The binder covers a surface of helices, strands and loops on the archaeal protein HRbin02_00504, where hydrophobic side chains lie among charged ones. The binder is a nanobody of 116 residues, numbered sequentially along its chain. All structures and binding effects described here are computational predictions, and none was measured.

Target sequence: MISEEVGVGLVRLARSAIMKDLGLEKELHLESSLRSPAIRRGVFVTLYQHEKKELRGCMGLPLPRSNIVDDTITAARLAAFYDPRFPPLTPSEADRVVVELTLLTEPEEIISEPRSSLPEQIRIGLDGLIIEADEGAGILLPQVPVEYGWDAEEFLMHLCLKAGLRPTDWLRRDVKIYRFNADIFAEESPRGIVKRIMLKTPRT

Starting nanobody: EVKLVESGGGLVQPGGSLRLSCAASGSTFRLYLMGWYRQTPGKQRDLVADILVGDDTYYGDSVKGRFTISRDNTKNTVYLQMNSLKPEDTAVYYCYGVQGDLQFYWGQGTQVTVSS

A model of the two together, with the target as the first chain:
């Protein structure tokens, strides 16, 4: 479990990296609590347009690469400038986006007999998913099914589509499905207060 | 669909050199991150080196200064020059690529063996 101080500091680091690369700040802001963290987590940075509440970029490192400070900077840069769904973030957008950080637990493979029972092992609002097949791979974060109101089977179907597979390919025995959990921290407004995000189940 | 094809593995003596290649085929999209992981039996895959589409590189501590990663973005090909090889570099080396929308791919692996 990631402490609030560390999570808040990493969001501010992600913001600082983006602002530096936009030419709006000269140096990275690295809080002293982060100078030697012993954290080995995958990390994703998500940018939302604040007023429209729409995705603006989401990229990251599913496995630890370097250390969490460097990996957060890398994820922030990827999300802001290298997400192929969007043009690179511009300086004028900096005050219109909020930064969200997702820190992943180590993925564990989920196995079910029969395979059609896999949805029973997926907890909407807690689990993210990874799919691996010879044809491709994909990841969906825990926020995604909550945002779209998906149940576990819908989550698996969209995970397949993310990987370039057919919606039912999660039923194939040669396809691997992994689940992970996340600690999520986000700005409440652009450059604003950073808080831990608690997801809610959309179908209660 | 994307397929990663590796080449250049083999047997080499300590202090020797090898060059690995990995070409992506079947994709119309540029892989924004390409690199190499390695695995010894019973261990997790360890990141050896990777390179972003913008030529930002990363090296694991155990290979920094000895290995050099580079890429040819027009061919979606990554190269790993491995110098001053040590017995502890013995592993299966897997090419790794990340495509937009968080799709990622592994190669089949190529064995590198460093022994006298």
């Amino acid at each position: 479990m990631i402490s609030e101080e560390v999570g808040v500091g990493l969001v501010r680091l992600a913001r600082s990296a983006i602002m530096k690369d936009l030419g709006l700040e000269k140096e990275l802001h690295l809080e002293s609590s982060l100078r030697s963290p012993a954290i080995r987590r995958g990390v994703f940075v998500t940018l939302y347009q604040h007023e429209k509440k729409e995705l603006r970029g989401c990229m990251g490192l599913p496995l630890p690469r370097s250390n969490i400070v460097d990996d957060t900077i890398t994820a922030a840069r990827l999300a802001a400038f290298y997400d192929p769904r969007f043009p690179p973030l511009t300086p004028s957008e900096a005050d219109r986006v909020v930064v969200e950080l997702t820190l992943l637990t180590e993925p564990e493979e989920i196995i079910s007999e029969p395979r059609s029972s896999l949805p029973e092992q997926i907890r909407i609002g807690l689990d993210g998913l990874i799919i691996e097949a010879d044809e491709g791979a994909g990841i969906l974060l825990p926020q995604v099914p909550v945002e779209y109101g998906w149940d576990a089977e819908e989550f698996l179907m969209h995970l397949c589509l993310k990987a370039g597979l057919r919606p039912t390919d999660w039923l194939r025995r040669d396809v691997k499905i992994y689940r992970f959990n996340a600690d999520i921290f986000a700005e409440e407004s652009p450059r604003g207060i950073v808080k831990r995000i608690m997801l809610k189940t959309p179908r209660t | 669909e994307v397929k990663l094809v590796e080449s250049g593995g083999g047997l080499v003596q300590p202090g020797g050199s090898l060059r690995l290649s990995c070409a992506a085929s079947g994709s119309t999209f540029r892989l924004y991150l390409m690199g190499w992981y390695r695995q010894t039996p019973g261990k997790q895959r360890d990141l050896v080196a990777d390179i972003l589409v913008g030529d930002d590189t990363y090296y694991g501590d155990s290979v920094k200064g000895r290995f050099t990663i580079s890429r040819d973005n027009t061919k979606n090909t990554v190269y790993l020059q491995m110098n001053s090889l040590k017995p502890e570099d013995t592993a299966v080396y897997y090419c790794y690529g990340v495509q937009g929308d968080l799709q990622f791919y592994w190669g089949q692996g190529t064995q590198v063996t460093v022994s006298s």

Each round modifies the parent sequence, meaning the best design so far.

The first round makes Leu52Tyr in the binder's CDR2. In silico, affinity falls far below that of the parent sequence. The leucine only grazes the target's Thr74 and Leu78, and the tyrosine variant cannot be placed on the target with confidence. The ring may be too bulky here, though that is uncertain without a reliable pose. The leucine stays.

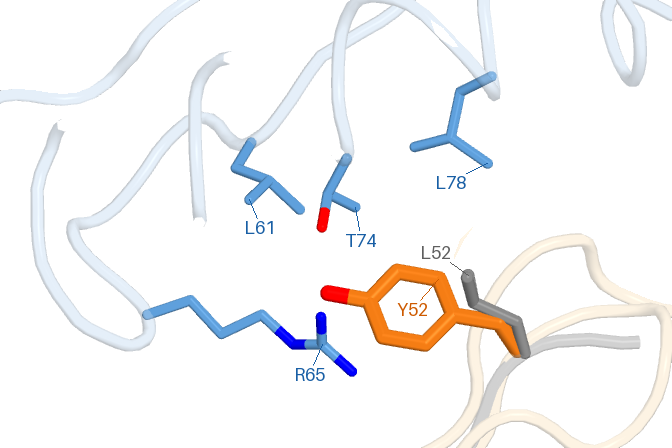
Leu52Tyr laid onto the earlier design's pose, with the old side chain gray, the new one orange and the target's Leu61, Arg65, Thr74 and Leu78 blue. Throughout, dashed lines are the polar contacts of just the one model drawn; the text follows the consensus of the predictions, so the two can differ.

Next comes Gly54Asn, also in CDR2. Compared with the parent sequence, this binder shows a large predicted gain in affinity. Glycine makes no lasting contact, whereas asparagine rests against the target's Tyr82, and the binder's Phe104 also picks up the target's Gly138. A small amide plausibly suits the exposed, partly polar tyrosine. This variant becomes the parent sequence.

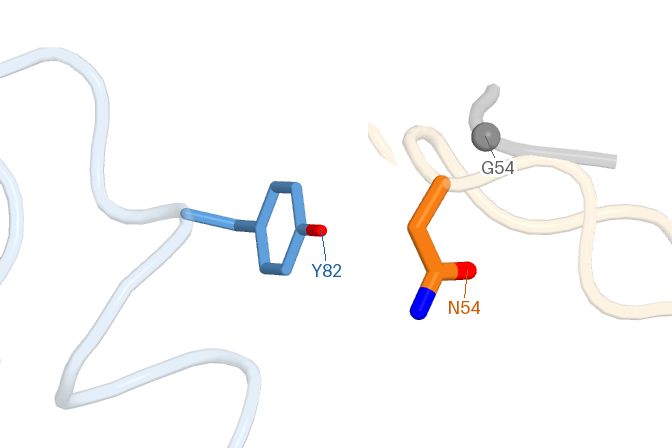
Gly54Asn beside the target's Tyr82.

The Asp101Pro variant, altered in CDR3, is modelled as a much weaker binder. The aspartate's backbone hydrogen bond to the target's Lys162 gives way to proline packing against the target's Cys58 and Arg85, and the binder's Phe104 loses Gly138. Proline restricts the loop and removes a negative charge that pairs with Arg85 and Lys162 in the starting design. Either effect could be costly, and the aspartate is kept.

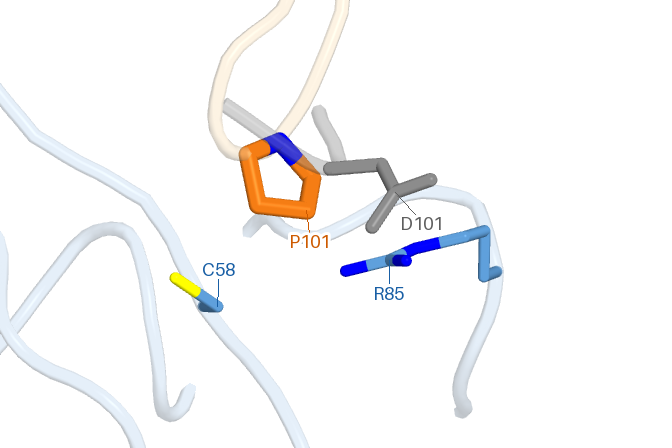
Asp101Pro with the target's Cys58 and Arg85, the old binder laid onto the new pose.

Predicted affinity after Asn54Thr, back in CDR2, stands far below that of the parent sequence. Both side chains lie against the target's Tyr82, so that contact alone cannot explain asparagine's advantage. Elsewhere, the binder's Trp106 gains the target's Glu132 while its Tyr37 loses the target's Leu63. Threonine, branched close to the backbone, may favor a different loop shape. Asparagine remains.

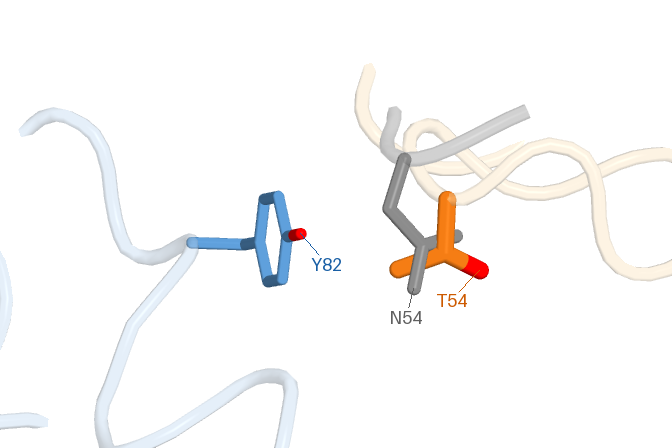
Asn54Thr next to the target's Tyr82.

Following Leu102Asp in CDR3, computed affinity turns out essentially unchanged. Leucine packs against the target's Phe44 and Leu141, while aspartate merely brushes its Ile139, Leu140 and Lys162. This hydrophobic packing seems dispensable, or perhaps the nearby positive lysine offsets its loss. The substitution is not carried forward.

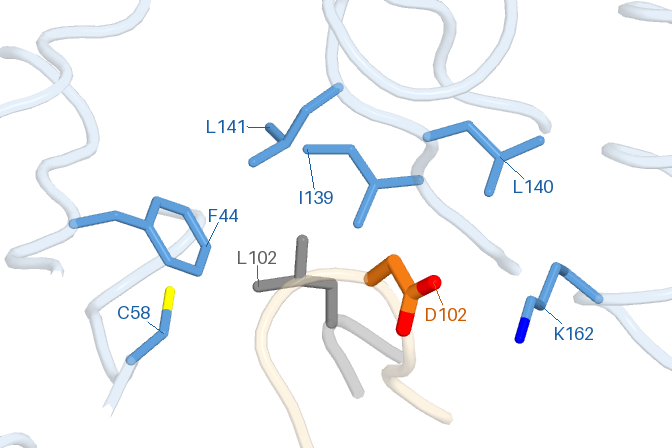
Leu102Asp among the target's Phe44, Cys58, Ile139, Leu140, Leu141 and Lys162.

Under Tyr58Glu in CDR2, the interface is expected to become weaker. Tyrosine lies across the target's Arg65 and Ser66, but glutamate keeps only Arg65. The binder's Asp101 gains packing with the target's Lys162, and its Val98 loses the target's Pro62. An acid beside an arginine looks attractive, yet it apparently cannot replace the ring's broad surface. The tyrosine stays.

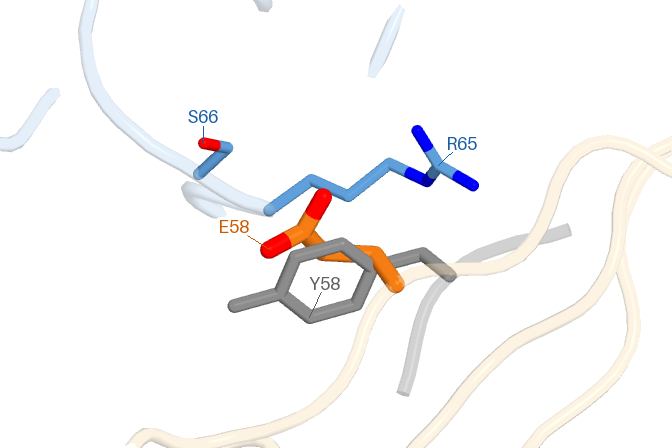
Tyr58Glu with the target's Arg65 and Ser66.

In silico, the affinity of Val98Ala, in CDR3, is on par with that of the parent sequence. Valine touches the target's Pro62 and the shorter alanine holds no steady contact, which suggests that this small hydrophobic touch contributes little. The parent sequence is unchanged.

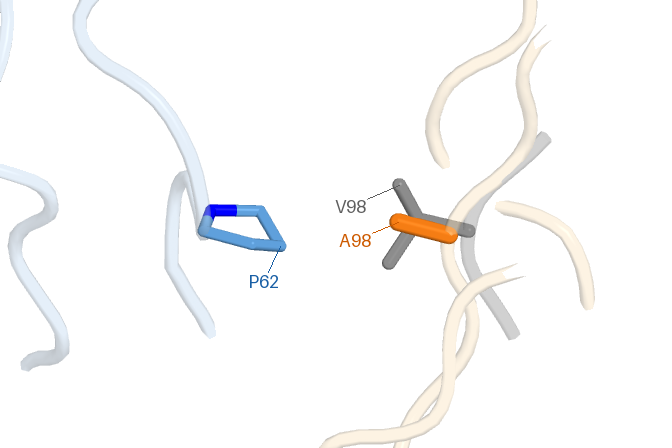
Val98Ala near the target's Pro62.

The binder carrying Phe104Asp, also in CDR3, shows no appreciable change in predicted affinity. Phenylalanine covers the target's Ile130, Ala137, Gly138 and Ile139, whereas aspartate only skims its Pro62. The binder's Gln103 also stops packing against the target's Lys162. The contacts do not explain why so much can be lost at so little cost. Phenylalanine is retained.

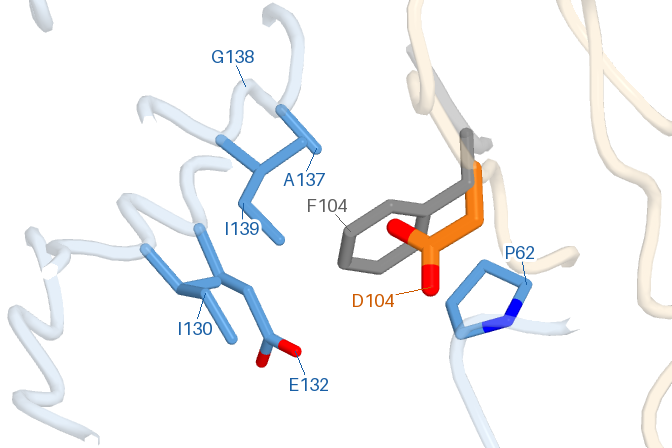
Phe104Asp with the target's Pro62, Ile130, Glu132, Ala137, Gly138 and Ile139.

The next round combines Asp50Asn and Thr57Ala in CDR2, and the modelled variant is a much weaker binder. Aspartate forms a salt bridge with the target's Arg65, while neutral asparagine keeps the packing but offers only a hydrogen bond. Position 57 hardly reaches that arginine with either side chain. The binder's Asp56 gains a backbone hydrogen bond to Arg65, and its Phe104 loses the target's Gly138. The missing charge is a plausible cause, but the two substitutions cannot be separated. Neither is kept.

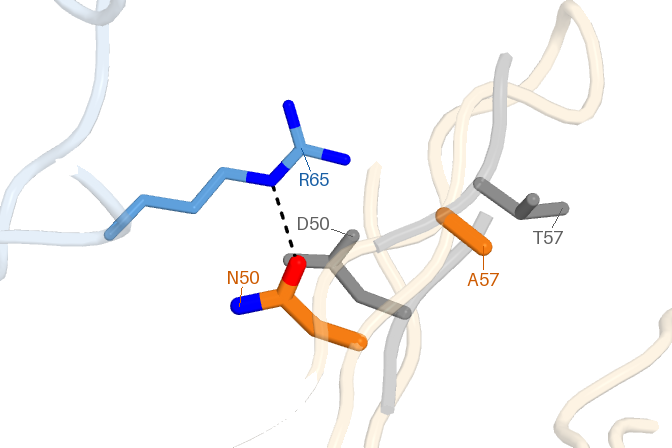
Asp50Asn and Thr57Ala around the target's Arg65.

After Tyr32Lys in CDR1 together with Leu102Gln in CDR3, predicted affinity stands above that of the parent sequence. Tyrosine packs against the target's Met59 and Leu78 and hydrogen-bonds to its Gly60 backbone. Lysine keeps Met59 and reaches Tyr82 and Pro84 instead. At position 102, glutamine trades the target's Phe44 and Leu141 for Cys58, Ile139 and Lys162, and forms a backbone-to-backbone hydrogen bond with Ile139.

The whole pose shifts as well. The binder's Tyr37 now hydrogen-bonds to the backbone of the target's Leu63 and Pro64, and its Tyr58 to the target's Asp70. Meanwhile, the binder's Asp50 and Leu52 stop packing against Arg65, and its Asn54 leaves Tyr82. The new hydrogen bonds may outweigh these losses, but neither substitution can be credited alone. Both enter the parent sequence.

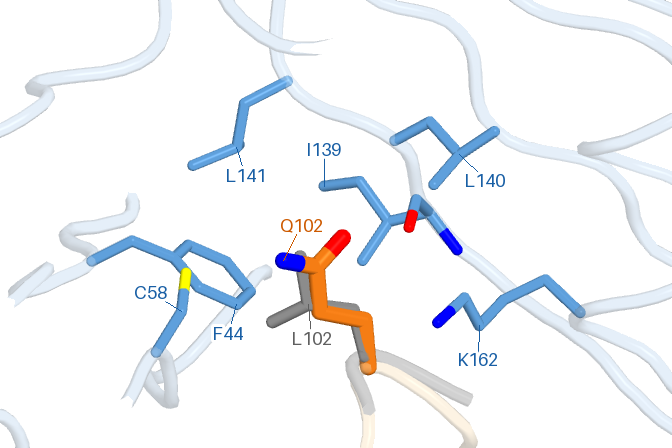
Leu102Gln among the target's Phe44, Cys58, Ile139, Leu140, Leu141 and Lys162.

With Phe104Ser in CDR3, computed affinity turns out much lower. Serine preserves a backbone-to-backbone hydrogen bond with the target's Ala137 but gives up the ring's packing against Pro62, Ala137, Gly138 and Ile139. The binder's Tyr37 also loses its bond to the target's Pro64. Since aspartate was tolerated here earlier, the ring may matter more in the shifted pose, although the two replacements were never compared in one parent. Phenylalanine stays.

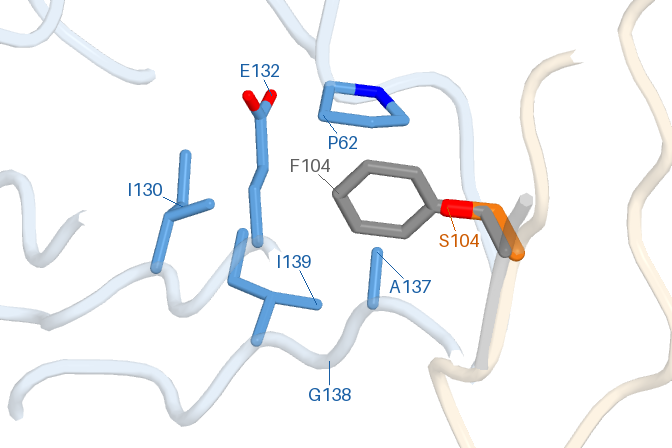
Phe104Ser with the target's Pro62, Ile130, Glu132, Ala137, Gly138 and Ile139.

Under Tyr58Trp in CDR2, the interface is predicted to become far weaker. Tyrosine now packs against the target's Arg65, Ser66 and Asp70 and hydrogen-bonds to Asp70, while the tryptophan variant yields no trustworthy pose. Taken with the glutamate result, this suggests a site suited to tyrosine's particular size and hydroxyl group. The substitution is dropped.

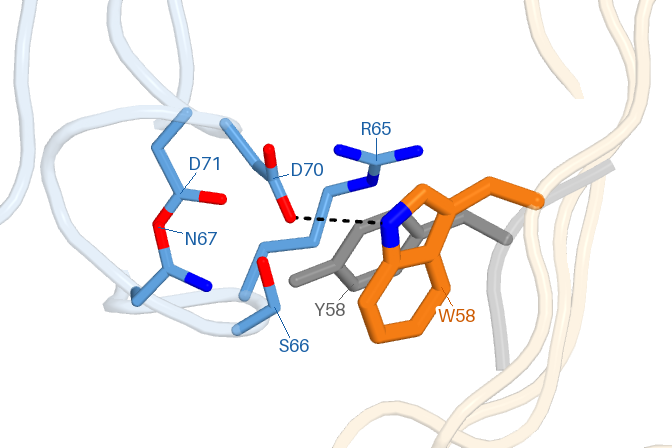
Tyr58Trp beside the target's Arg65, Ser66, Asn67, Asp70 and Asp71.

In silico, affinity declines sharply with Asp50Tyr in CDR2. A bulky neutral ring cannot reproduce the salt bridge to the target's Arg65, and the variant's placement is uncertain. Both variants lacking this acid fare poorly, consistent with a need for negative charge, though crowding could also contribute here. Aspartate remains.

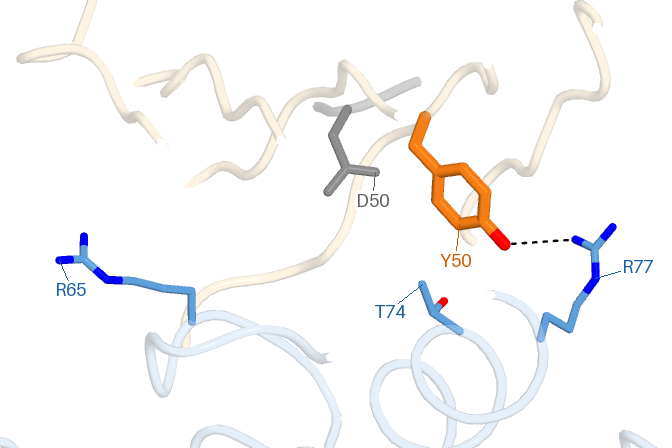
Asp50Tyr near the target's Arg65, Thr74 and Arg77.

Relative to the parent sequence, the binder carrying Gln103Arg in CDR3 shows a predicted gain in affinity. Glutamine packs against the target's Lys162 and hydrogen-bonds to its backbone, whereas arginine lies against the target's Ala163. The binder's Asn54 returns to Tyr82, and its Gln102 gains a hydrogen bond to the backbone of the target's Cys58. The bonds from the binder's Tyr37 to Pro64 and from its Asp101 backbone to Lys162 are lost. Arginine forms no salt bridge, so the benefit may come from how the loops resettle. This becomes the parent sequence.

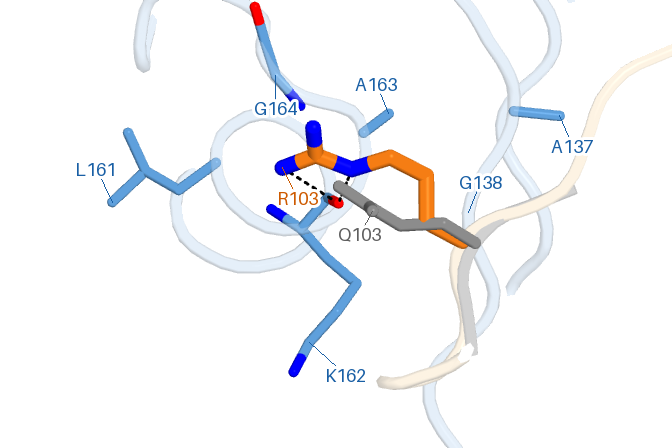
Gln103Arg with the target's Ala137, Gly138, Leu161, Lys162, Ala163 and Gly164.

The Tyr59Met variant, altered in CDR2, is modelled as a far weaker binder. The tyrosine scarcely meets the target's Ser66, yet with methionine no dependable pose emerges. Direct contacts do not account for this, and the ring may instead support the nanobody's own structure. The tyrosine is kept.

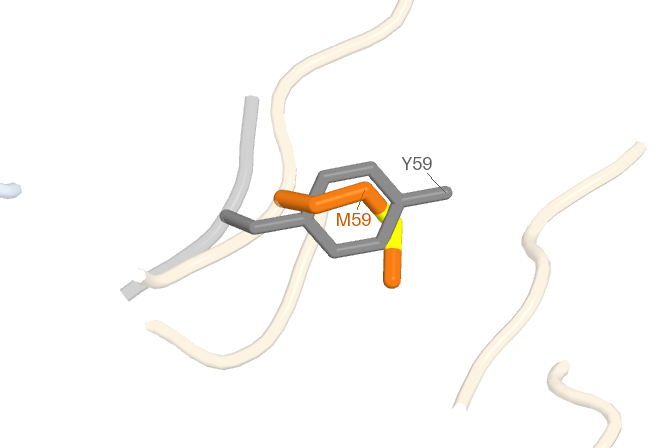
Tyr59Met, with no target residue close enough to be drawn.

The best design overall therefore carries Tyr32Lys, Gly54Asn, Leu102Gln and Gln103Arg. It is predicted to bind far better than the starting nanobody, and its interface is modelled with confidence.

Final sequence: EVKLVESGGGLVQPGGSLRLSCAASGSTFRLKLMGWYRQTPGKQRDLVADILVNDDTYYGDSVKGRFTISRDNTKNTVYLQMNSLKPEDTAVYYCYGVQGDQRFYWGQGTQVTVSS

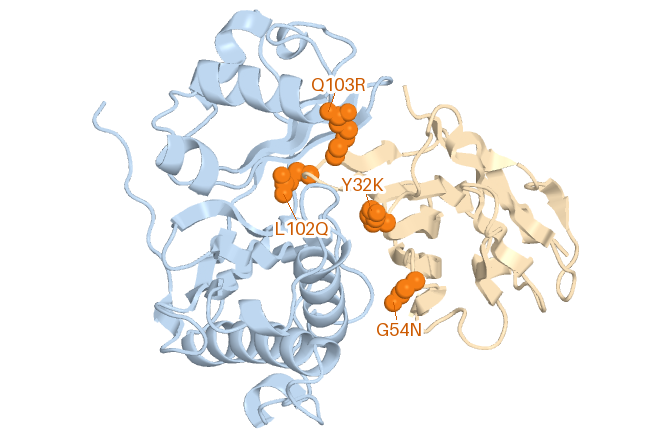
The final complex, with the target pale blue, the binder pale orange and the side chains that differ from the start as orange spheres.

Against this target, the predictions favor an acid at binder position 50 to pair with the target's Arg65, and a tyrosine at 58 to span its Arg65, Ser66 and Asp70. They favor asparagine at 54 beside the target's Tyr82, and aspartate at 101 between its Arg85 and Lys162. In the final pose, they also favor phenylalanine at 104 over the target's Pro62 and Ala137 to Ile139, arginine at 103 against its Ala163, and lysine at 32 together with glutamine at 102, a pair supported only in combination.

The predictions discourage larger aromatics at binder positions 50, 52 and 58, glutamate at 58, threonine at 54, proline at 101 and serine at 104. Even a residue with little direct contact, such as the binder's Tyr59, can be costly to replace.